User: This site mixes greasy and aromatic side chains with charged and polar ones, so a binder has to bury the first kind without stranding the second. The target is a bacterial antitoxin SocA-like Panacea domain-containing protein, possibly just one domain of it, and the binder is a helical minibinder.

Target: MGYTKTNPLSVALYFLRVADKEKKPITNLKLQKLVYYAQVWHIVFHNRKLFYEPIEAWMHGPAIPTLYRRFKAFESNPIQLTGLEDIKLPFNEKEEKFLKNVWNVYGKYDAGYLEALTHSELPWQEARQGLSLGEHSSNKINLAIAKHYYARRLTASKRKNS

Starting binder: DEQKEIESYLSSSELKRIIKEAKRIALKIIKEYGIDITKYDKENQKKVKKAAEEYQKEHGLTKEFSVLVAYTIWKIILKVKEKQ

Computed backbone of the complex, before any changes:
């Protein structure tokens, strides 16, 4: 049995709490993208997963099925934290800073922009290869492909800025 | 730091411009190929995909960008359905 300190809900609760504090409520769609970007950037910068649950390539972009179902009742409305305020999160200071950095970068974009961004990126497109546009799929995003894709983009950006 | 590195990638003018351009081209394809944005069905899915691929070949667009365009068209169709 593998033990993890973190699961997708813990990462999601971090973002929901920050969003609540900043009075910028977020939808389930936006939450999926934030948790996706937290996972892939954590792998890029720290070579470790935040959680082991797979990320699937849905029509609306990367999604984690168990996390999606947890907040499905809100539909397209902002998620309310009622009943979740007191759950202890397992993040140390470095992990909290990392998650805050992800929020500072992506949290300012609306859900539709984040969806379009993931649609433009190789990791999601690769997992959707061969599917119809609206086809329901549980195909997994390959995190090794994602790591390479995003790491290479950092390298290219550094060369342009130097 | 990590935030600045990600921001440098995302603030490259190309990402925002690519998404905006995909929206512009999606609307152009809807008009030119006569895509019925009120039809949320598998036949219209195929029509959208075919139209995006034909446009891509005619205008020398990358396959990656064409995928974004096709999904951009489909999101417009989905939004029309959701307004019911």
């Amino acid at each position: 049995m593998g033990y993890t300190k973190t699961n997708p809900l813990s990462v999601a609760l971090y973002f929901l709490r920050v969003a609540d504090k900043e009075k910028k409520p977020i939808t389930n769609l936006k939450l999926q993208k934030l948790v996706y970007y937290a996972q892939v950037w954590h792998i890029v910068f720290h070579n470790r997963k935040l959680f082991y649950e797979p990320i699937e390539a849905w029509m609306h972009g990367p999604a984690i099925p168990t996390l999606y179902r947890r907040f499905k009742a809100f539909e397209s409305n902002p998620i309310q934290l009622t009943g979740l305020e007191d759950i202890k999160l397992p993040f140390n200071e470095k992990e909290e800073k990392f998650l805050k950095n992800v929020w500072n970068v992506y949290g300012k974009y609306d859900a539709g922009y984040l969806e379009a961004l993931t649609h433009s990126e190789l990791p999601w497109q690769e997992a959707r290869q061969g599917l119809s546009l609206g086809e329901h799929s549980s195909n997994k995003i390959n995190l090794a492909i994602a790591k390479h894709y995003y790491a290479r983009r950092l390298t290219a950006s550094k060369r342009k800025n130097s | 730091d990590e935030q600045k590195e990600i921001e440098s990638y995302l603030s490259s003018s190309e990402l925002k411009r690519i998404i905006k351009e995909a929206k512009r081209i999606a609307l152009k394809i809807i008009k030119e190929y006569g895509i019925d944005i009120t039809k949320y069905d598998k036949e219209n899915q195929k029509k959208v995909k075919k139209a995006a691929e034909e446009y891509q070949k005619e205008h020398g667009l990358t396959k990656e960008f064409s995928v974004l365009v096709a999904y951009t068209i489909w999101k417009i169709i989905l939004k029309v359905k959701e307004k019911q």

How does the binder sit?

Model: Every structure and outcome here is a computed prediction, and none comes from an assay. The binder's first helix lies against the target's Trp41, Phe45 and Val105, and its second against Tyr113 and Leu117. Its third and fourth helices meet the loop bearing target Leu133, and the fourth also reaches Met59 and His119. Each trial mutates the template, the best design so far, and is compared with it.

User: What's the effect of A70M with Y71Q on binding?

Model: Negative, by prediction, so the template stays. In the fourth helix, binder Tyr71 packs against target Met59, His119, Trp124 and Leu133, and hydrogen-bonds to Arg128 and the Leu133 backbone. Gln71 retains only the His119 and Trp124 contacts, and binder Lys75 loses its packing on target Glu115. Met70 meets Leu133 as alanine does. Losing the ring and its hydroxyl is the likelier cause, though neither mutation is tried alone.

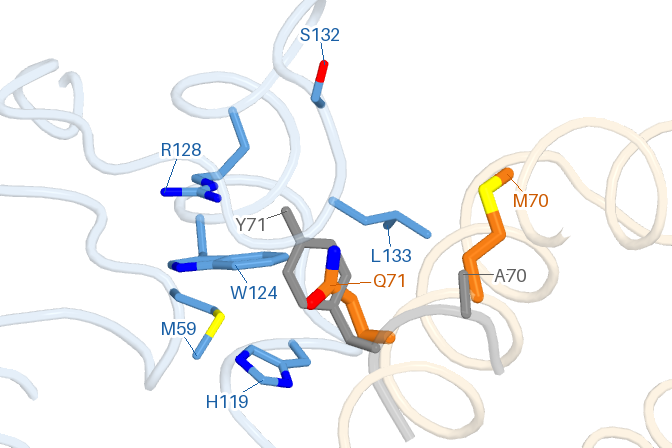
Y71Q and A70M near target Met59, His119, Trp124, Arg128 and Leu133, with old side chains gray, new ones orange and target residues blue. Dashes in these pictures mark polar contacts in a single prediction; the text counts only contacts that most of the models share.

User: Does E5W with S8Q weaken or strengthen the grip?

Model: Neither; the predicted grip is essentially unchanged, and the pair is dropped. In the first helix, Trp5 trades the glutamate's contact with target Phe45 and salt bridge to Lys158 for packing on Leu154 and Lys158. Gln8 gives up the serine's hydrogen bonds to target Ser157 and Asn161, and simply rests against Asn161. Those polar links may be worth little, or the new packing may offset them.

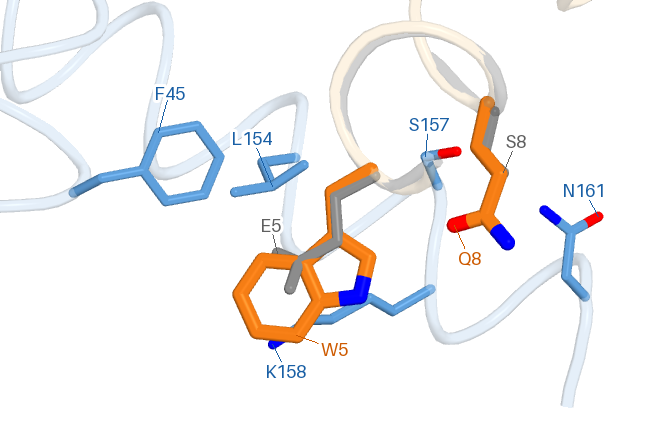
E5W and S8Q beside target Phe45, Leu154, Ser157, Lys158 and Asn161.

User: Is E2Q deleterious to binding?

Model: No, it is predicted to be neutral, and is not adopted. Near the start of the first helix, binder Glu2 lies on target Phe45 and hydrogen-bonds to His46 and Asn101. The similarly shaped glutamine keeps all but the Asn101 bond, while binder Gln45 loses contact with target Leu133. The negative charge seems dispensable.

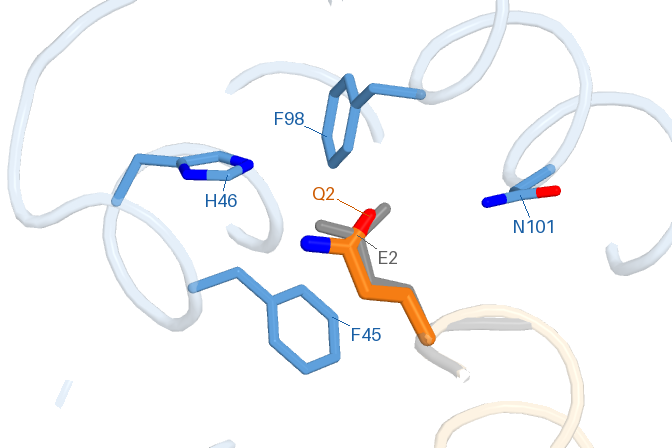
E2Q with target Phe45, His46, Phe98 and Asn101.

User: Give me a call on I18K: keep, cut, or indifferent?

Model: Keep; modelled binding improves, and Lys18 enters the template. Binder Ile18, in the second helix, has no consistent contact with the target, and lysine only grazes target Ser120. The contacts do not explain the gain, though lysine may suit a position open to water.

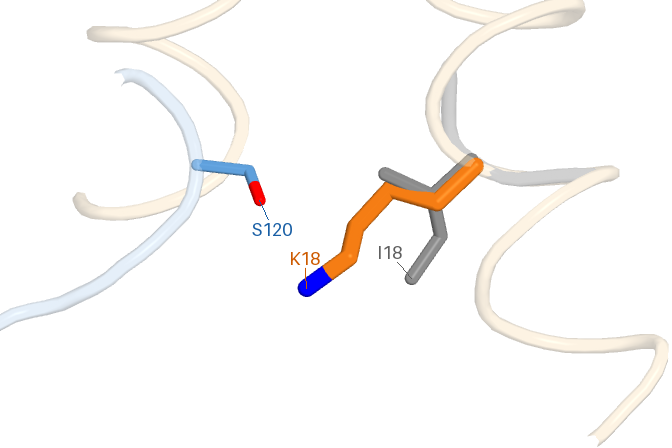
I18K near target Ser120.

User: What does I6V do to binding?

Model: Negative, as computed, so Ile6 stays. This first-helix residue nestles among target Trp41, Phe45, Val105 and Tyr106. Valine reaches the same residues but is one carbon smaller, so it probably fills the hydrophobic pocket less snugly. Binder Glu2 also loses its hydrogen bond to target Asn101.

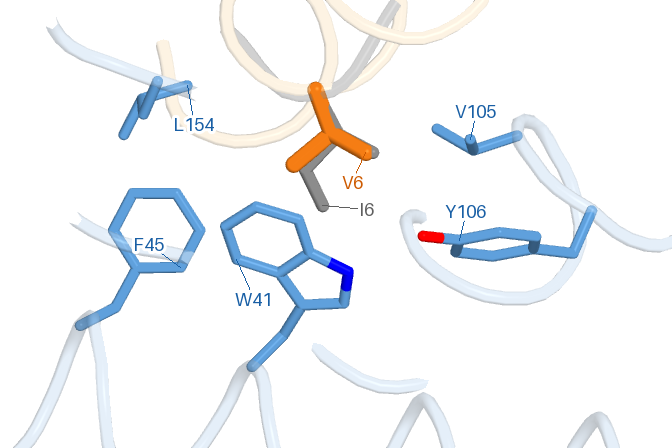
I6V among target Trp41, Phe45, Val105 and Tyr106.

User: Does I6R with A70S tighten or loosen the hold?

Model: It loosens the predicted hold greatly, and the pair is rejected. The binder no longer has a reliable modelled placement, so there are no new contacts to read. Arginine would push a long, charged side chain into the Ile6 pocket, and serine would set a hydroxyl where binder Ala70 meets target Leu133. I suspect the arginine, but the two are not separated.

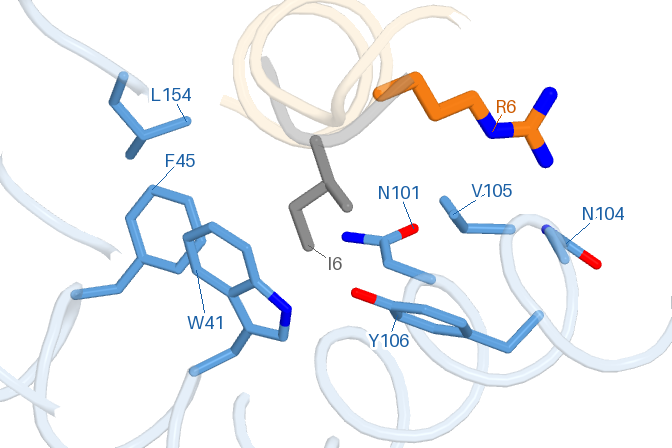
I6R, with the variant laid onto the earlier design's pose, among target Trp41, Phe45, Val105 and Tyr106.

User: Is K16E harmful?

Model: No, the prediction is neutral, and the template is unchanged. Binder Lys16, in the second helix, only skims target Tyr109 and Tyr113. Glutamate settles against Tyr113, but neither that contact nor the reversed charge makes an evident difference.

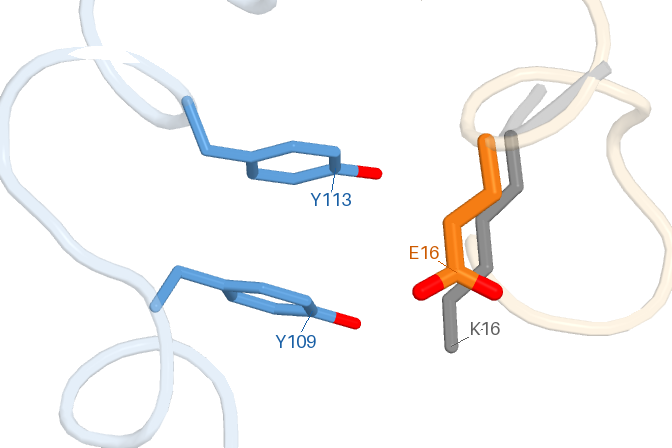
K16E beside target Tyr109 and Tyr113.

User: And K16E with E58K: keep, cut, or indifferent?

Model: Indifferent; computed binding is flat, and the pair is set aside. Binder Glu16 again lies against target Tyr113. Position 58, in the third helix, makes no lasting target contact as either glutamate or lysine, which is presumably why its charge matters little.

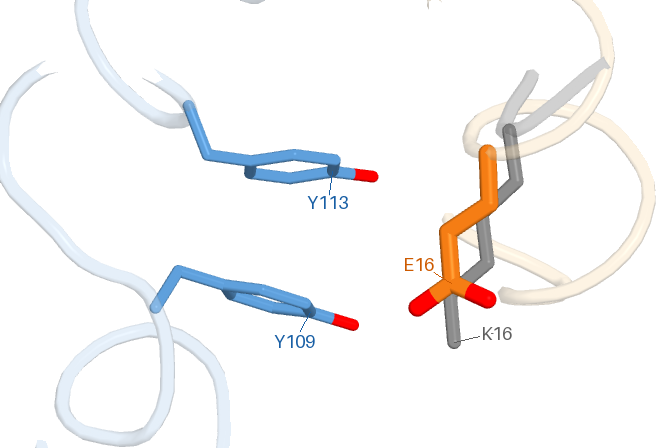
K16E, from the pairing with E58K, near target Tyr109 and Tyr113.

User: What's the effect of E2I with K16E?

Model: Positive, by prediction, and both join the template. Binder Ile2 gives up the hydrogen bonds to target His46 and Asn101, and packs against Phe45, Phe98 and Asn101. Binder Tyr9 gains a hydrogen bond to target Tyr149 and contact with Tyr150, while binder Leu10 slips off target Val105. Glu16 only brushes target Tyr113.

Since K16E alone is neutral, E2I probably supplies the gain. Glutamine at this position changes little, which suggests that what helps is a nonpolar side chain against the two phenylalanines, more than removal of the charge.

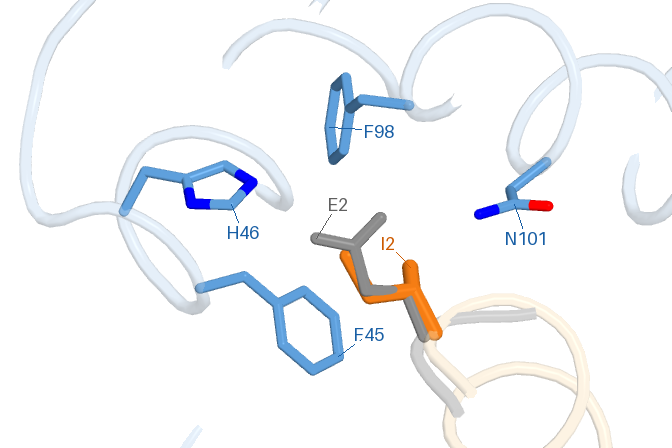
E2I among target Phe45, His46, Phe98 and Asn101.

User: Does L15A weaken or strengthen the grip?

Model: It strengthens the predicted grip, so Ala15 is carried forward. Binder Leu15, in the second helix, packs against target Leu117, whereas alanine makes only glancing contact with Tyr113 and Leu117. Binder Tyr9 loses its bond to target Tyr149, and binder Glu5 its packing on target Lys158. These losses do not account for an improvement. Perhaps the smaller residue lets the helix seat more comfortably.

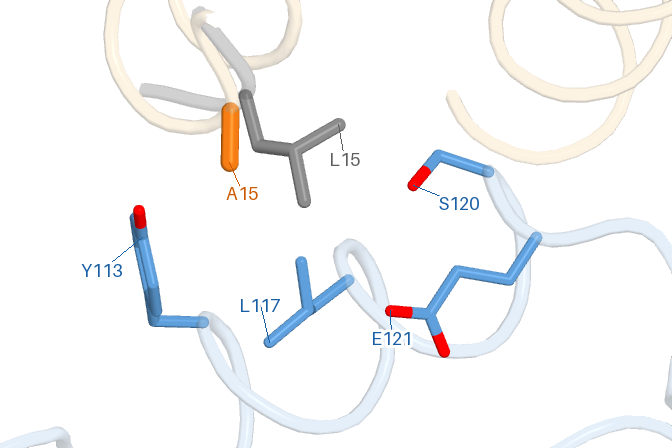
L15A near target Tyr113, Leu117, Ser120 and Glu121.

User: Is E5R with E64Q deleterious?

Model: No, the pair is neutral as modelled, and is not retained. Binder Arg5 stays on target Phe45 and adds Leu154, but replaces the salt bridge to Lys158 with two positive charges close together. In the fourth helix, Gln64 keeps the backbone hydrogen bond to target Gln125, which needs no particular side chain. Binder Lys75 gains a salt bridge to target Glu115, so gains and losses may cancel.

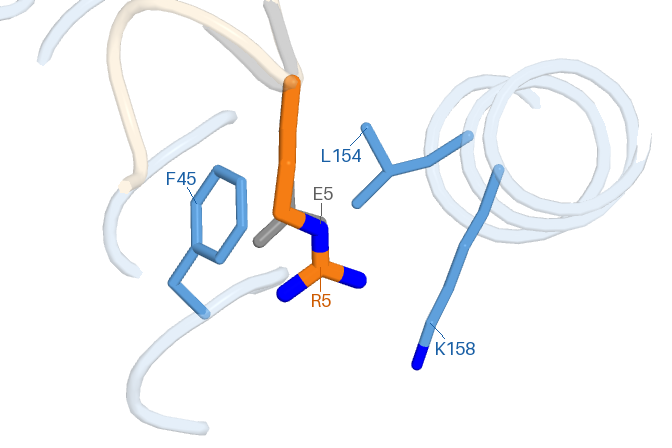
E5R beside target Phe45, Leu154 and Lys158.

User: What's your call on S8D with I19V?

Model: Indifferent; predicted binding is level, so the template stands. Binder Ser8 now hardly reaches target Ser157, whereas Asp8 makes a backbone hydrogen bond to it and also bonds to Asn161. In the second helix, Val19 keeps isoleucine's contacts with target Tyr113 and Ala116 but loses Leu117. Binder Glu16 gains packing on target Tyr109 and Tyr113, with a hydrogen bond to Tyr109. The additions could be masking a cost from the smaller valine.

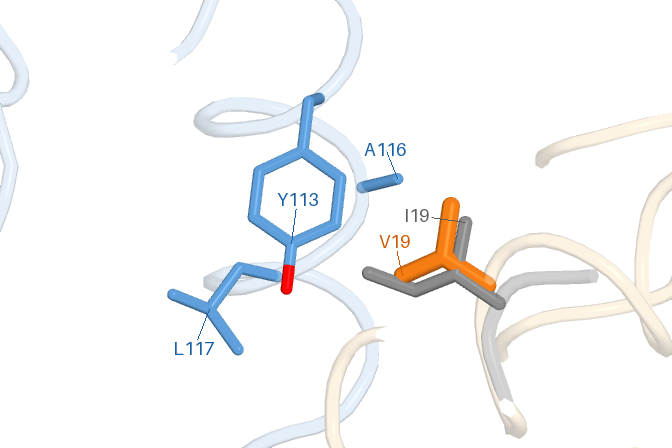
I19V against target Tyr113, Ala116 and Leu117.

User: The effect of K49P?

Model: Neutral, as computed, and Lys49 remains. This third-helix lysine lightly touches target Leu131 and Leu133, while proline packs on Leu133. Binder Ala70 loses its own Leu133 contact, and binder Ser8 gains a hydrogen bond to target Asn161. Proline often strains a helix, but no net penalty appears here.

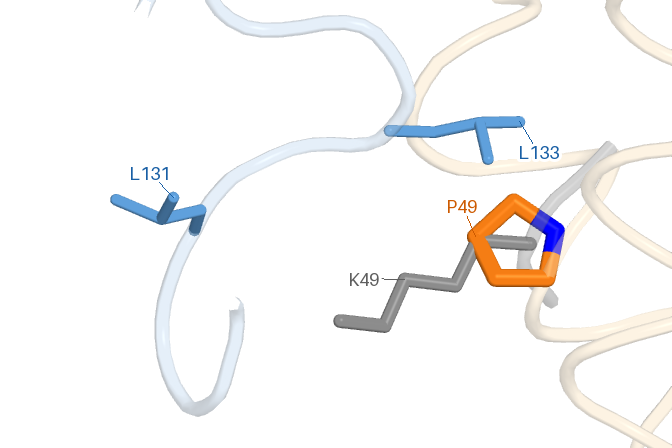
K49P next to target Leu131 and Leu133.

User: Does V67Y make the grip weaker or stronger?

Model: Weaker, by prediction, so Val67 is kept. In the fourth helix, both valine and tyrosine rest against target Gln125, and tyrosine adds a hydrogen bond to Gln129. Binder Gln45 also picks up target Ser132. The added contacts leave the decline unexplained, although the ring may be too bulky for this spot.

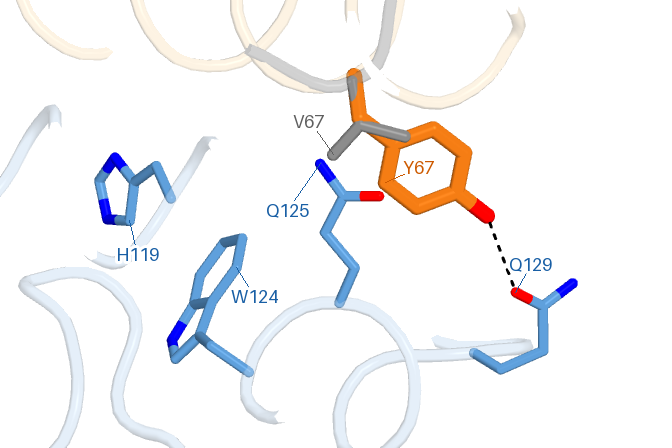
V67Y near target His119, Trp124, Gln125 and Gln129.

User: Does E5Q hurt binding?

Model: No, it is predicted to be neutral, and Glu5 stays. Binder Gln5 still lies on target Phe45 but cannot form the salt bridge to Lys158. Together with the tryptophan and arginine variants, this suggests the bridge contributes little.

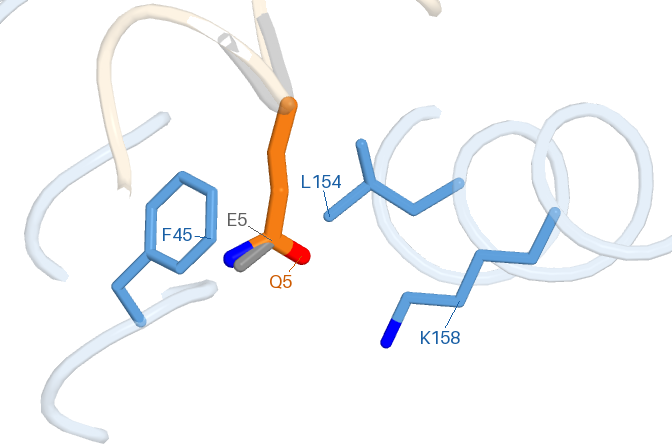
E5Q with target Phe45, Leu154 and Lys158.

User: Which design is best overall?

Model: The one carrying E2I, L15A, K16E and I18K. It is predicted to bind far better than the starting design, and its interface is modelled with confidence.

Final binder: DIQKEIESYLSSSEAERKIKEAKRIALKIIKEYGIDITKYDKENQKKVKKAAEEYQKEHGLTKEFSVLVAYTIWKIILKVKEKQ

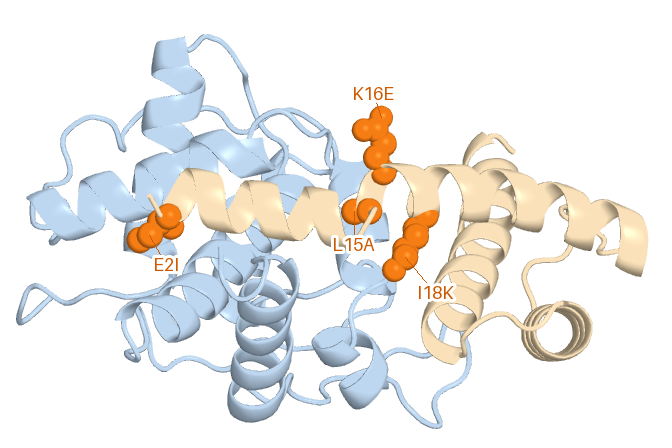
The whole final complex, with the target pale blue, the binder pale orange and the side chains that differ from the start as orange spheres.

User: So what does this target want from a binder?

Model: The predictions favor well-fitted nonpolar side chains on the first helix: isoleucine at binder position 6, in the pocket of target Trp41, Phe45, Val105 and Tyr106, and probably at position 2, against Phe45 and Phe98. On the fourth helix they appear to favor Tyr71, which combines broad packing with hydrogen bonds to target Arg128 and the Leu133 backbone. Binder Tyr9, Leu10, Leu68 and Trp74 also line the interface, though no trial tests them.

At the margins, the predictions prefer a small alanine at binder position 15 and lysine over isoleucine at 18, for unclear reasons. Positions 5, 8, 16, 49, 58 and 64 look tolerant of the changes tried. They argue against shrinking Ile6, placing a large ring at 67 and, less certainly, putting a charge at 6 or removing the ring at 71. Extra hydrogen bonds or salt bridges at the rim do not reliably improve predicted binding.